The target is a carrier domain-containing protein from Rhizocola hellebori, possibly just one domain of it. The site spans several helices and their connecting loops, and the binder is an antibody Fv.

Target sequence: MVQDTISDVVIEILARHTGLAPEEITPSLYVRDDLGLDSIDAAEIMLVLEKRTGRRCEVDEARTINTVSDIIATISSGSTA

Starting heavy and light chains: VH: QVQLVQSGAEVKKPGSSVKVSCKASGGTFNNNQFSWVRQAPGQGLEWMGWINASLEIANYAQKFQGRVIITADESSNTAYMELNSLKSEDTAVYYCAKKLYLRRRRRRRRSRSSIFIWGQGTMVTVSS VL: DIVLTQTPLSLPVSLGDQASISCRSSQSFNLFNDDSVFHWYLQKPGQSPKLLIYKVSNRYSGVPDRFSGSGSGTDFTLKISRVEAEDLGVYFCSQISFRISMTFGAGTKLELK

This is the structural model for those sequences.
Amino acid sequence: MVQDTISDVVIEILARHTGLAPEEITPSLYVRDDLGLDSIDAAEIMLVLEKRTGRRCEVDEARTINTVSDIIATISSGSTA
Amino acid sequence: QVQLVQSGAEVKKPGSSVKVSCKASGGTFNNNQFSWVRQAPGQGLEWMGWINASLEIANYAQKFQGRVIITADESSNTAYMELNSLKSEDTAVYYCAKKLYLRRRRRRRRSRSSIFIWGQGTMVTVSS
Amino acid sequence: DIVLTQTPLSLPVSLGDQASISCRSSQSFNLFNDDSVFHWYLQKPGQSPKLLIYKVSNRYSGVPDRFSGSGSGTDFTLKISRVEAEDLGVYFCSQISFRISMTFGAGTKLELK
């Protein structure tokens, strides 16, 4: 339930940034090799996600992100609480 | 191809404000990023802040928090930087820098690379 | 925040010399197995900074092959194999942080002896 909501937010932001339809963005896709995002794109996306969810992601956490599912897991696990 | 043209030089008194414009042309800019960087005479480069207008997010260097406002008008592809409460040490050339993507078109399998192109600079002189 | 320490601050040369400029970053930054967002610029008097090398080692369009960039982690180097008069000016290293701030080195003035 809660993770599905975060998944929807992540996919929405990625779709906006890439120009892809939301249904084209699946959890297994690699953010760089499949979606074409660079480090600056990643930093912009993480800042927008922080604004939307209240979850601040540190650079060391972000270094472990490779796939869409990694983004979702990072935002879900970090809890603003 | 993409060009950044900034507004003209300004002479200001201490305590006043300045607003510098930066118009981008020669491309599509809906979700592009602008940064503002200044350079005092004989000095290095100092980042002031950035905006991504399409994502509605901006961030400022701590030194300028409360004095700088960066905005953008997507319809005119123009970014603005306003610096308030001017002091003599704010005398500098003010540059806008716009994020662009370098891609090897459809043949490049690796992701795109962000670079920054710079406007010509706007001299702002703050003197009594 | 990232601090870039650039050395030397002044580099006197003769034309034809090899030149080497170092830049050390207080913090590495790269995501998604992307190269570091680390760039080199040349600024000539009265001009805006011009991009030379992007993402550590890639020459920008029109930059002669006597320029090369290298490095990894926190240590980066710009080399000029044979200095020409048009190469004189101030060189800046630059890195972009995870919070999208730009940081610049203090600059290296490449000048004739």
């Amino acid at each position: 339930m809660v993770q599905d909501t975060i998944s929807d937010v992540v996919i929405e932001i990625l779709a906006r940034h890439t120009g892809l339809a939301p249904e084209e963005i699946t959890p297994s896709l690699y953010v760089r090799d499949d979606l074409g995002l660079d480090s600056i794109d990643a930093a912009e996306i993480m800042l927008v996600l922080e604004k939307r969810t209240g979850r601040r992601c540190e650079v060391d956490e972000a270094r472990t992100i490779n796939t869409v599912s990694d983004i979702i897991a990072t935002i879900s696990s970090g809890s603003t609480a | 191809q993409v060009q950044l043209v900034q507004s003209g030089a300004e002479v200001k008194k201490p305590g006043s404000s300045v607003k510098v414009s930066c118009k981008a042309s020669g491309g599509t800019f809906n979700n592009n990023q602008f940064s503002w960087v200044r350079q005092a005479p004989g000095q290095g480069l100092e980042w002031m802040g950035w905006i991504n207008a399409s994502l509605e997010i901006a961030n400022y260097a701590q030194k300028f928090q409360g004095r700088v406002i960066i905005t953008a008008d997507e319809s005119s592809n123009t970014a603005y930087m306003e610096l308030n409460s001017l002091k003599s040490e704010d005398t500098a050339v003010y540059y806008c820098a716009k994020k662009l993507y370098l891609r090897r078109r459809r043949r490049r399998r690796r992701s795109r690379s962000s670079i920054f192109i710079w406007g010509q600079g706007t001299m702002v002189t703050v003197s009594s | 925040d990232i601090v870039l320490t650039q050395t030397p601050l002044s580099l006197p040369v003769s034309l034809g010399d090899q030149a080497s400029i170092s830049c050390r970053s207080s913090q590495s930054f790269n995501l998604f197995n992307d190269d570091s967002v680390f760039h080199w610029y040349l600024q000539k008097p009265g001009q805006s900074p011009k991009l030379l090398i992007y993402k550590v080692s890639n020459r920008y369009s029109g930059v002669p092959d006597r320029f090369s960039g290298s490095g990894s982690g926190t240590d980066f180097t710009l080399k000029i194999s044979r200095v020409e008069a048009e190469d004189l000016g101030v060189y800046f290293c630059s890195q972009i942080s995870f919070r999208i701030s730009m940081t610049f080195g203090a600059g290296t003035k490449l000048e004739l002896k």

Nothing here was measured: structures and binding effects alike are computational predictions. Numbering runs sequentially along each chain. Antibody residues are marked heavy or light, and all others belong to the target. Each round modifies the incumbent, the best design so far.

What happens with heavy p.Ser111Gly and light p.Asn30Val/p.Arg99Glu? Predicted affinity is essentially unchanged, and the starting design stays. In CDR-L3, light Arg99 pairs with Glu50 but sits near the like-charged Arg56. Glutamate pairs with Arg56 instead, so one salt bridge may simply substitute for another. Light Val30 gains a backbone hydrogen bond to Arg63, while heavy position 111 contributes little contact either way.

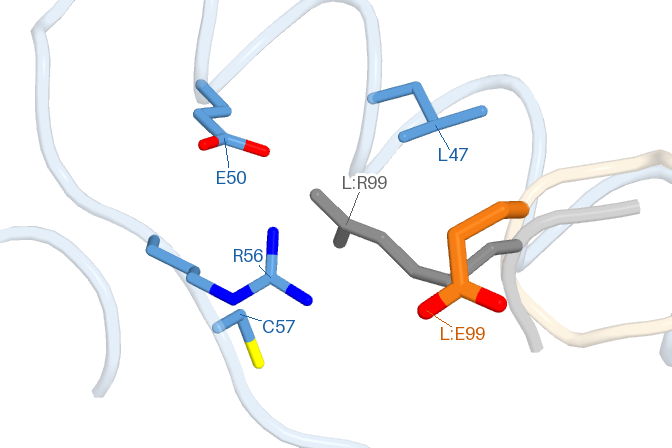
Light p.Arg99Glu near Glu50 and Arg56, with the old side chain gray, the new one orange and target residues blue. Only one of the repeated predictions is pictured each time, with dashes for its possible hydrogen bonds; the discussion ignores those that don't recur across predictions.

How does light p.Asp34Thr/p.Ile96Met fare? Computed binding goes down, and neither replacement is kept. Light Thr34, in CDR-L1, hydrogen-bonds to Asp38 and Ser39 but cannot form aspartate's salt bridge with Arg32. Light Met96 rests against Ile40 as isoleucine did, making the missing charge the likelier cause.

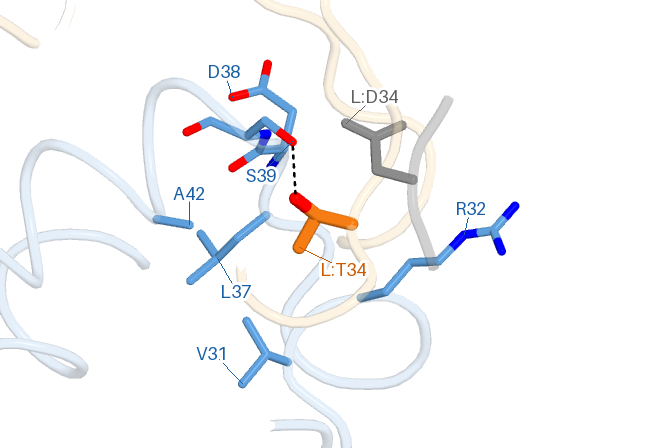
Light p.Asp34Thr beside Arg32, Asp38 and Ser39.

What does heavy p.Leu55Phe/p.Tyr101Thr do? The modelled interface improves, and this becomes the incumbent. In CDR-H2, heavy Leu55 lies against His17, Glu44 and Val48; phenylalanine keeps Val48 and reaches Ile13 and Arg16. Its broad ring plausibly suits these hydrophobic side chains and arginine's aliphatic stem. Heavy Thr101 gives up tyrosine's hydrogen bond to Asp41, while heavy Arg109 gains a salt bridge with Asp33. The two replacements' contributions cannot be separated.

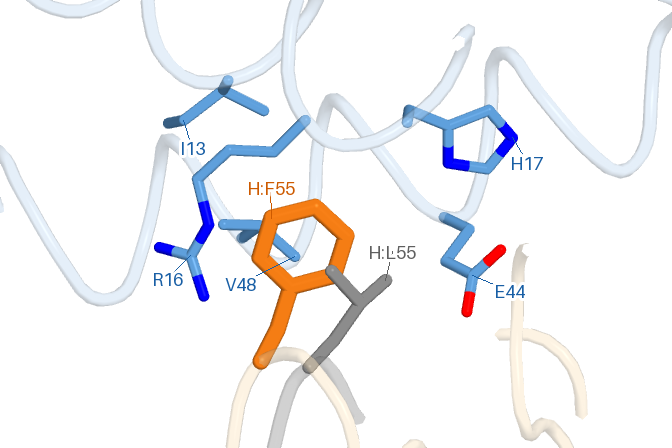
Heavy p.Leu55Phe among Ile13, Arg16, His17 and Val48.

And heavy p.Asn52Asp/p.Ile57Val, both in CDR-H2? Predicted affinity is higher, so both are carried forward. Heavy Asp52 exchanges asparagine's hydrogen bond to Glu44 for contact with Val48. The smaller heavy Val57 retains Val48 and Lys51 but leaves Leu47. These contacts do not readily explain the gain, though the loop may settle better, since heavy Phe55 now also touches Glu12.

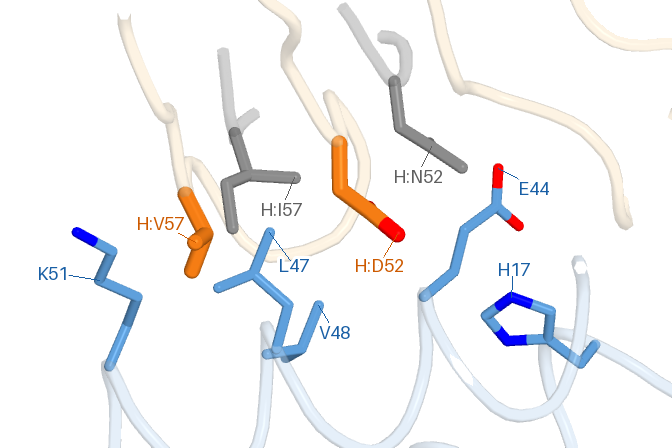
Heavy p.Asn52Asp/p.Ile57Val near Glu44, Leu47, Val48 and Lys51.

What comes of heavy p.Asn30Glu/p.Ser54Asn/p.Arg112Leu? This is a better predicted binder and takes over as incumbent. In CDR-H3, heavy Leu112 surrenders arginine's salt bridge with Asp41, but nestles against Thr18, Gly36 and Leu37 and forms a backbone-to-backbone hydrogen bond with Gly36. A nonpolar side chain may suit that uncharged patch. Heavy Glu30 gains a backbone hydrogen bond to Arg16, and heavy Asn54 leans on Arg16 where serine hydrogen-bonded. Any of the three could contribute.

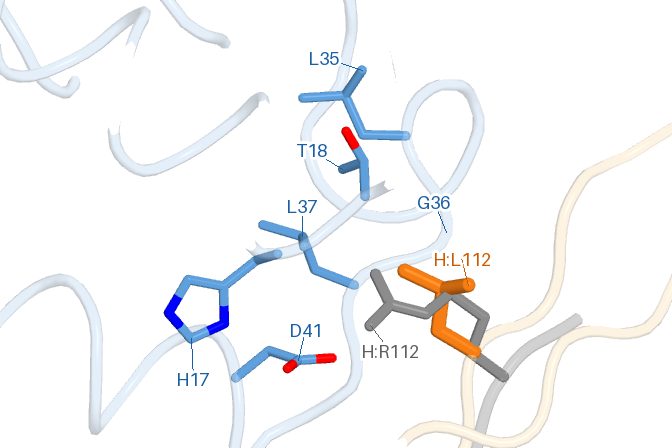
Heavy p.Arg112Leu beside Thr18, Gly36, Leu37 and Asp41.

How does heavy p.Phe55Leu with light p.Arg99Asn compare? The calculation disfavors the pair, and the incumbent stands. Heavy Leu55 keeps Ile13 and Val48 but loses the ring's contacts with Glu12 and Arg16. Light Asn99 drops the Glu50 salt bridge and, unlike the earlier glutamate, forms no other. Either loss could matter.

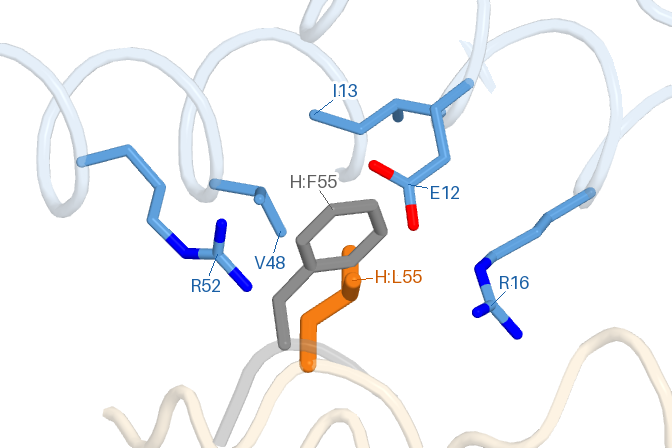
Heavy p.Phe55Leu near Glu12, Ile13, Arg16 and Val48.

What follows from heavy p.Arg103Thr/p.Leu112Asn? Predicted affinity is lower, so both are dropped. Heavy Arg103 only grazes the target, and threonine makes no steady contact. Heavy Asn112 preserves the backbone bond with Gly36 and adds another hydrogen bond there, yet loses Thr18 and Leu37. Extra polar bonding apparently does not make up for leucine's packing.

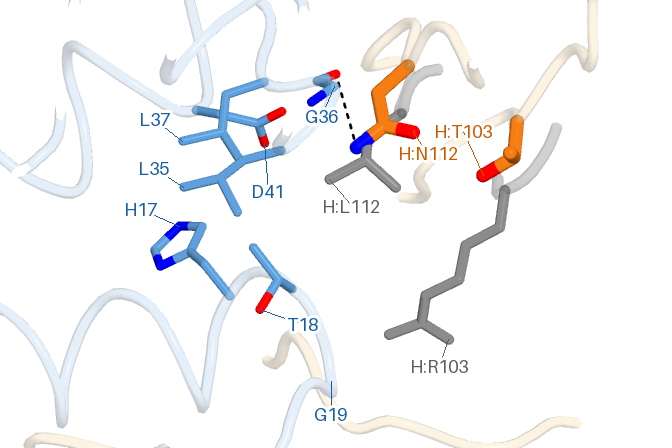
Heavy p.Arg103Thr/p.Leu112Asn near Thr18, Gly19, Gly36 and Leu37.

What about heavy p.Glu30Arg/p.Leu112Arg with light p.Phe32Trp? The modelled interface deteriorates, and the trio is set aside. Heavy Arg30 adds hydrogen bonds to the backbone of Arg16 and His17, while heavy Arg112 trades leucine's packing for bonds to the backbone of Thr18 and Leu35. In CDR-L1, the bulkier light Trp32 reaches Leu37, Ala62 and Ile65 but leaves Arg32, Asp38 and Ser39. Lost packing may outweigh the added bonds.

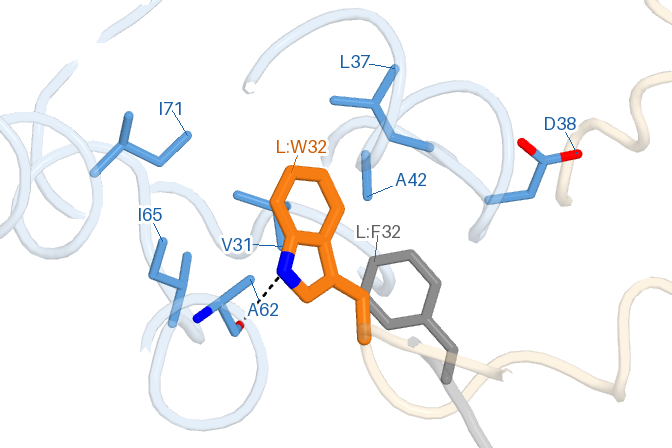
Light p.Phe32Trp among Val31, Leu37, Ala42, Ala62 and Ile65.

Where does heavy p.Leu112Ile with light p.Asp34Thr lead? Computed binding goes down sharply, leaving the incumbent in place. Heavy Ile112 holds Gly36 and Leu37 but misses Thr18, perhaps because it branches closer to the backbone than leucine does. Light Thr34 again removes the Arg32 salt bridge, so isoleucine cannot be blamed alone.

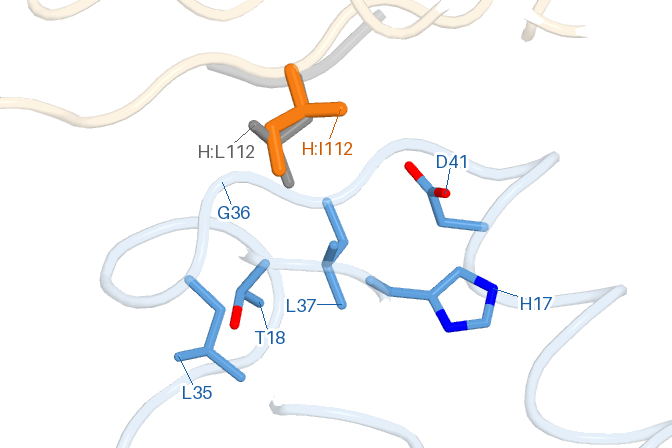
Heavy p.Leu112Ile near Thr18, Gly36 and Leu37.

What is the effect of heavy p.Ser111Ala with light p.Phe32Leu? The result is a poorer predicted binder and is not retained. Heavy Ser111 merely brushes Gly36, and alanine has no lasting contact. Light Leu32 keeps most of phenylalanine's neighbors and gains a backbone bond to Arg32, but loses Ser39. It may fill the space less fully, although distant heavy-chain contacts with Arg16 and His17 also disappear.

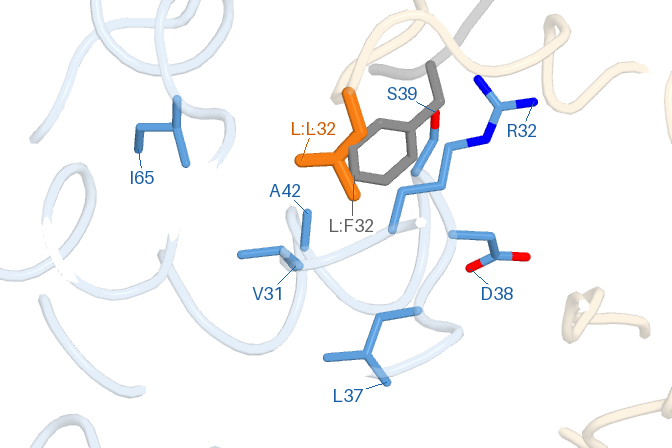
Light p.Phe32Leu beside Val31, Arg32, Asp38, Ser39 and Ala42.

How does the calculation treat heavy p.Arg110Lys with light p.Ser97Tyr? It strongly disfavors them, and neither is adopted. In CDR-H3, heavy Arg110 hydrogen-bonds to the backbone of Thr18 and Leu35 while lying against Leu20 and Leu35. Lysine loses all this, making only a backbone bond to Arg32. Arginine's flat, multi-donor tip probably spans those carbonyls in a way that lysine cannot. Light Tyr97, like serine, scarcely meets the target, though its bulk could have indirect effects.

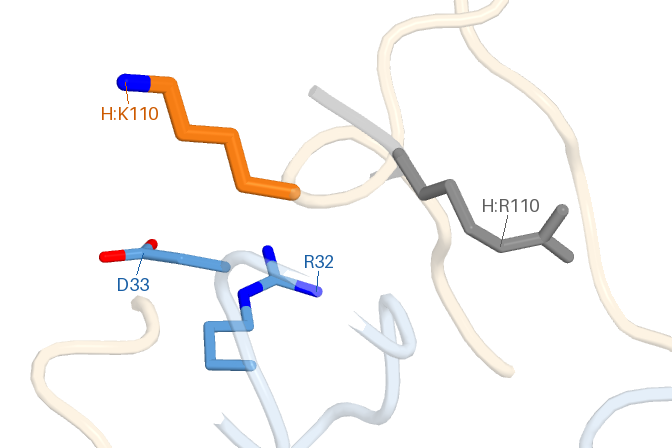
Heavy p.Arg110Lys near Arg32 and Asp33, with the old binder laid onto the new pose.

What do heavy p.Arg110Lys/p.Ser113Asp and light p.Phe32Ile give? Predicted affinity is lower, and the incumbent remains. Heavy Lys110 again loses arginine's grip on Thr18 and Leu35. Heavy Asp113 only skims Asp38, as serine did, and light Ile32 loses Val31 and Ser39. The shared lysine is a suspect in both rounds, without being tested alone.

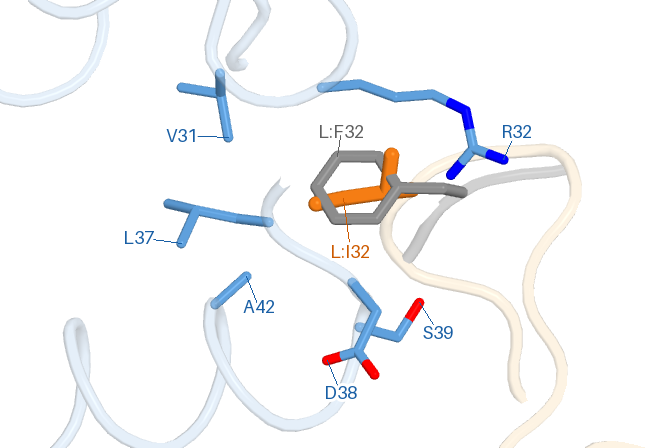
Light p.Phe32Ile near Val31, Arg32, Ser39 and Ala42.

How does heavy p.Asn31Tyr/p.Lys99Tyr turn out? It is a much poorer predicted binder and is discarded. Heavy Lys99, in CDR-H3, bridges both Asp41 and Glu44, whereas tyrosine barely reaches Ile40. Heavy Tyr31, in CDR-H1, hydrogen-bonds to His17 but gives up asparagine's contact with Arg16. The pose shifts, plausibly because the acidic pair has lost its positive partner.

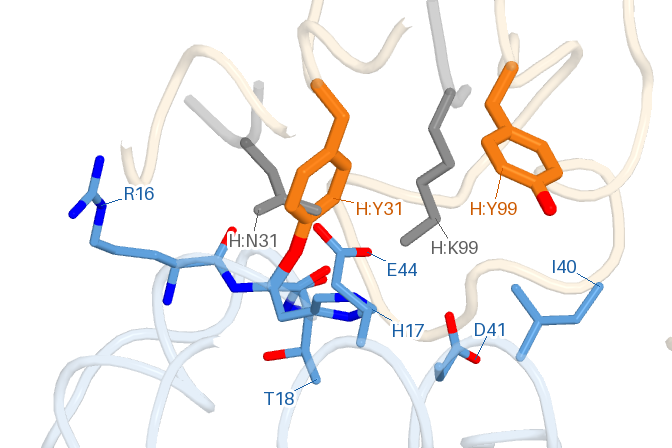
Heavy p.Asn31Tyr/p.Lys99Tyr near Arg16, His17, Asp41 and Glu44.

What results from heavy p.Trp50Ile with light p.Phe29Thr? The modelled interface deteriorates markedly, and both are rejected. In CDR-H2, heavy Trp50 covers Glu44 and Leu47 and hydrogen-bonds to Glu44; isoleucine lacks both the reach and the donor. Light Thr29, in CDR-L1, loses phenylalanine's contacts with Ser39 and Val59. Removing either ring may leave a poorly filled gap.

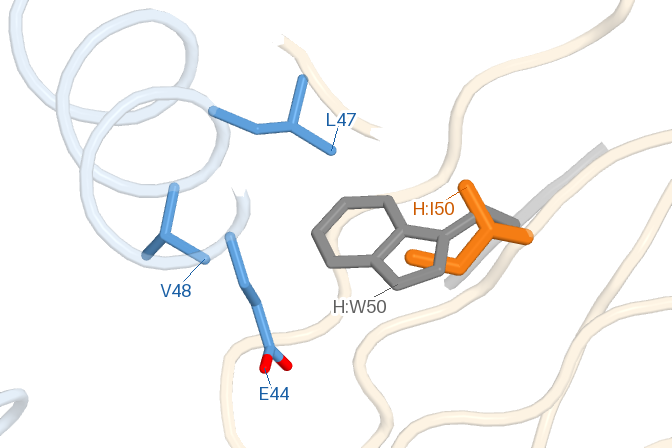
Heavy p.Trp50Ile beside Glu44 and Leu47.

What happens with heavy p.Ser114His and light p.Phe32Leu/p.Asp34Tyr? Predicted affinity is far lower, so the incumbent is kept. Heavy His114, in CDR-H3, still hydrogen-bonds to Asp38, but the backbone bond made with serine there is gone. Light Tyr34 hydrogen-bonds to Arg32 without the salt bridge, and light Leu32 loses Arg32, Ser39 and Ala42. The pose shifts, possibly because two larger side chains crowd Asp38.

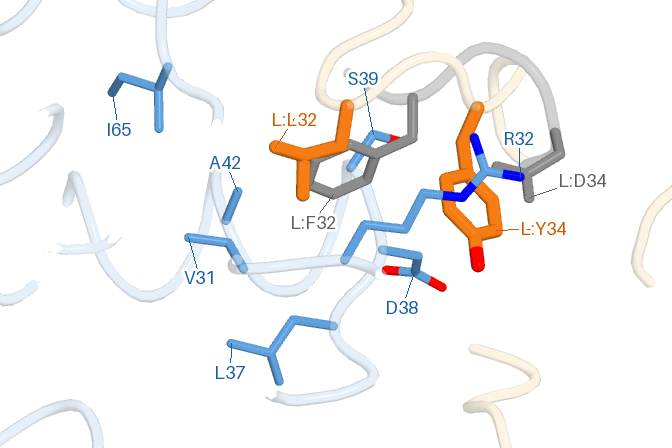
Light p.Phe32Leu/p.Asp34Tyr around Val31, Arg32, Asp38 and Ser39.

Which design comes out best? It is the one carrying heavy p.Asn30Glu/p.Asn52Asp/p.Ser54Asn/p.Leu55Phe/p.Ile57Val/p.Tyr101Thr/p.Arg112Leu with the original light chain. It is a far better predicted binder than the start, and its interface is modelled with confidence.

Its sequences: VH: QVQLVQSGAEVKKPGSSVKVSCKASGGTFENNQFSWVRQAPGQGLEWMGWIDANFEVANYAQKFQGRVIITADESSNTAYMELNSLKSEDTAVYYCAKKLTLRRRRRRRRSLSSIFIWGQGTMVTVSS VL: DIVLTQTPLSLPVSLGDQASISCRSSQSFNLFNDDSVFHWYLQKPGQSPKLLIYKVSNRYSGVPDRFSGSGSGTDFTLKISRVEAEDLGVYFCSQISFRISMTFGAGTKLELK

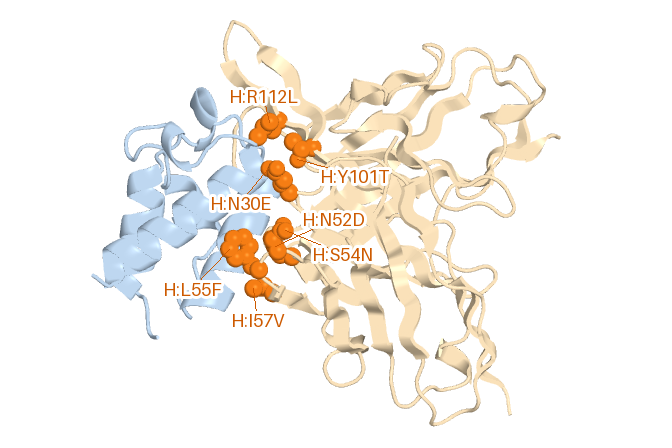
The whole final complex, with the target pale blue, the binder pale orange and side chains that differ from the start as orange spheres.

What, then, does this target want from a binder? With the caveat that replacements always came in groups, the predictions favor close packing combined with a few well-placed charges. The packing comes from heavy Phe55 against Ile13, Arg16 and Val48, heavy Trp50 over Glu44 and Leu47, and heavy Leu112 on Thr18, Gly36 and Leu37. Light Phe29 and light Phe32 supply aromatic cover around Ser39. Among polar residues, the predictions favor heavy Lys99 facing Asp41 and Glu44, light Asp34 facing Arg32, heavy Arg110 bonding to the backbone of Thr18 and Leu35, and a small hydrogen-bonding heavy Ser114 beside Asp38. Light position 99 appears to accept either charge.

The calculations argue against shrinking those aromatic side chains, enlarging light Phe32, neutralizing heavy Lys99 or light Asp34, and trading heavy Leu112's packing for extra hydrogen bonds. Even look-alike replacements, lysine at heavy 110 or isoleucine at heavy 112, appear only in poorer predicted binders.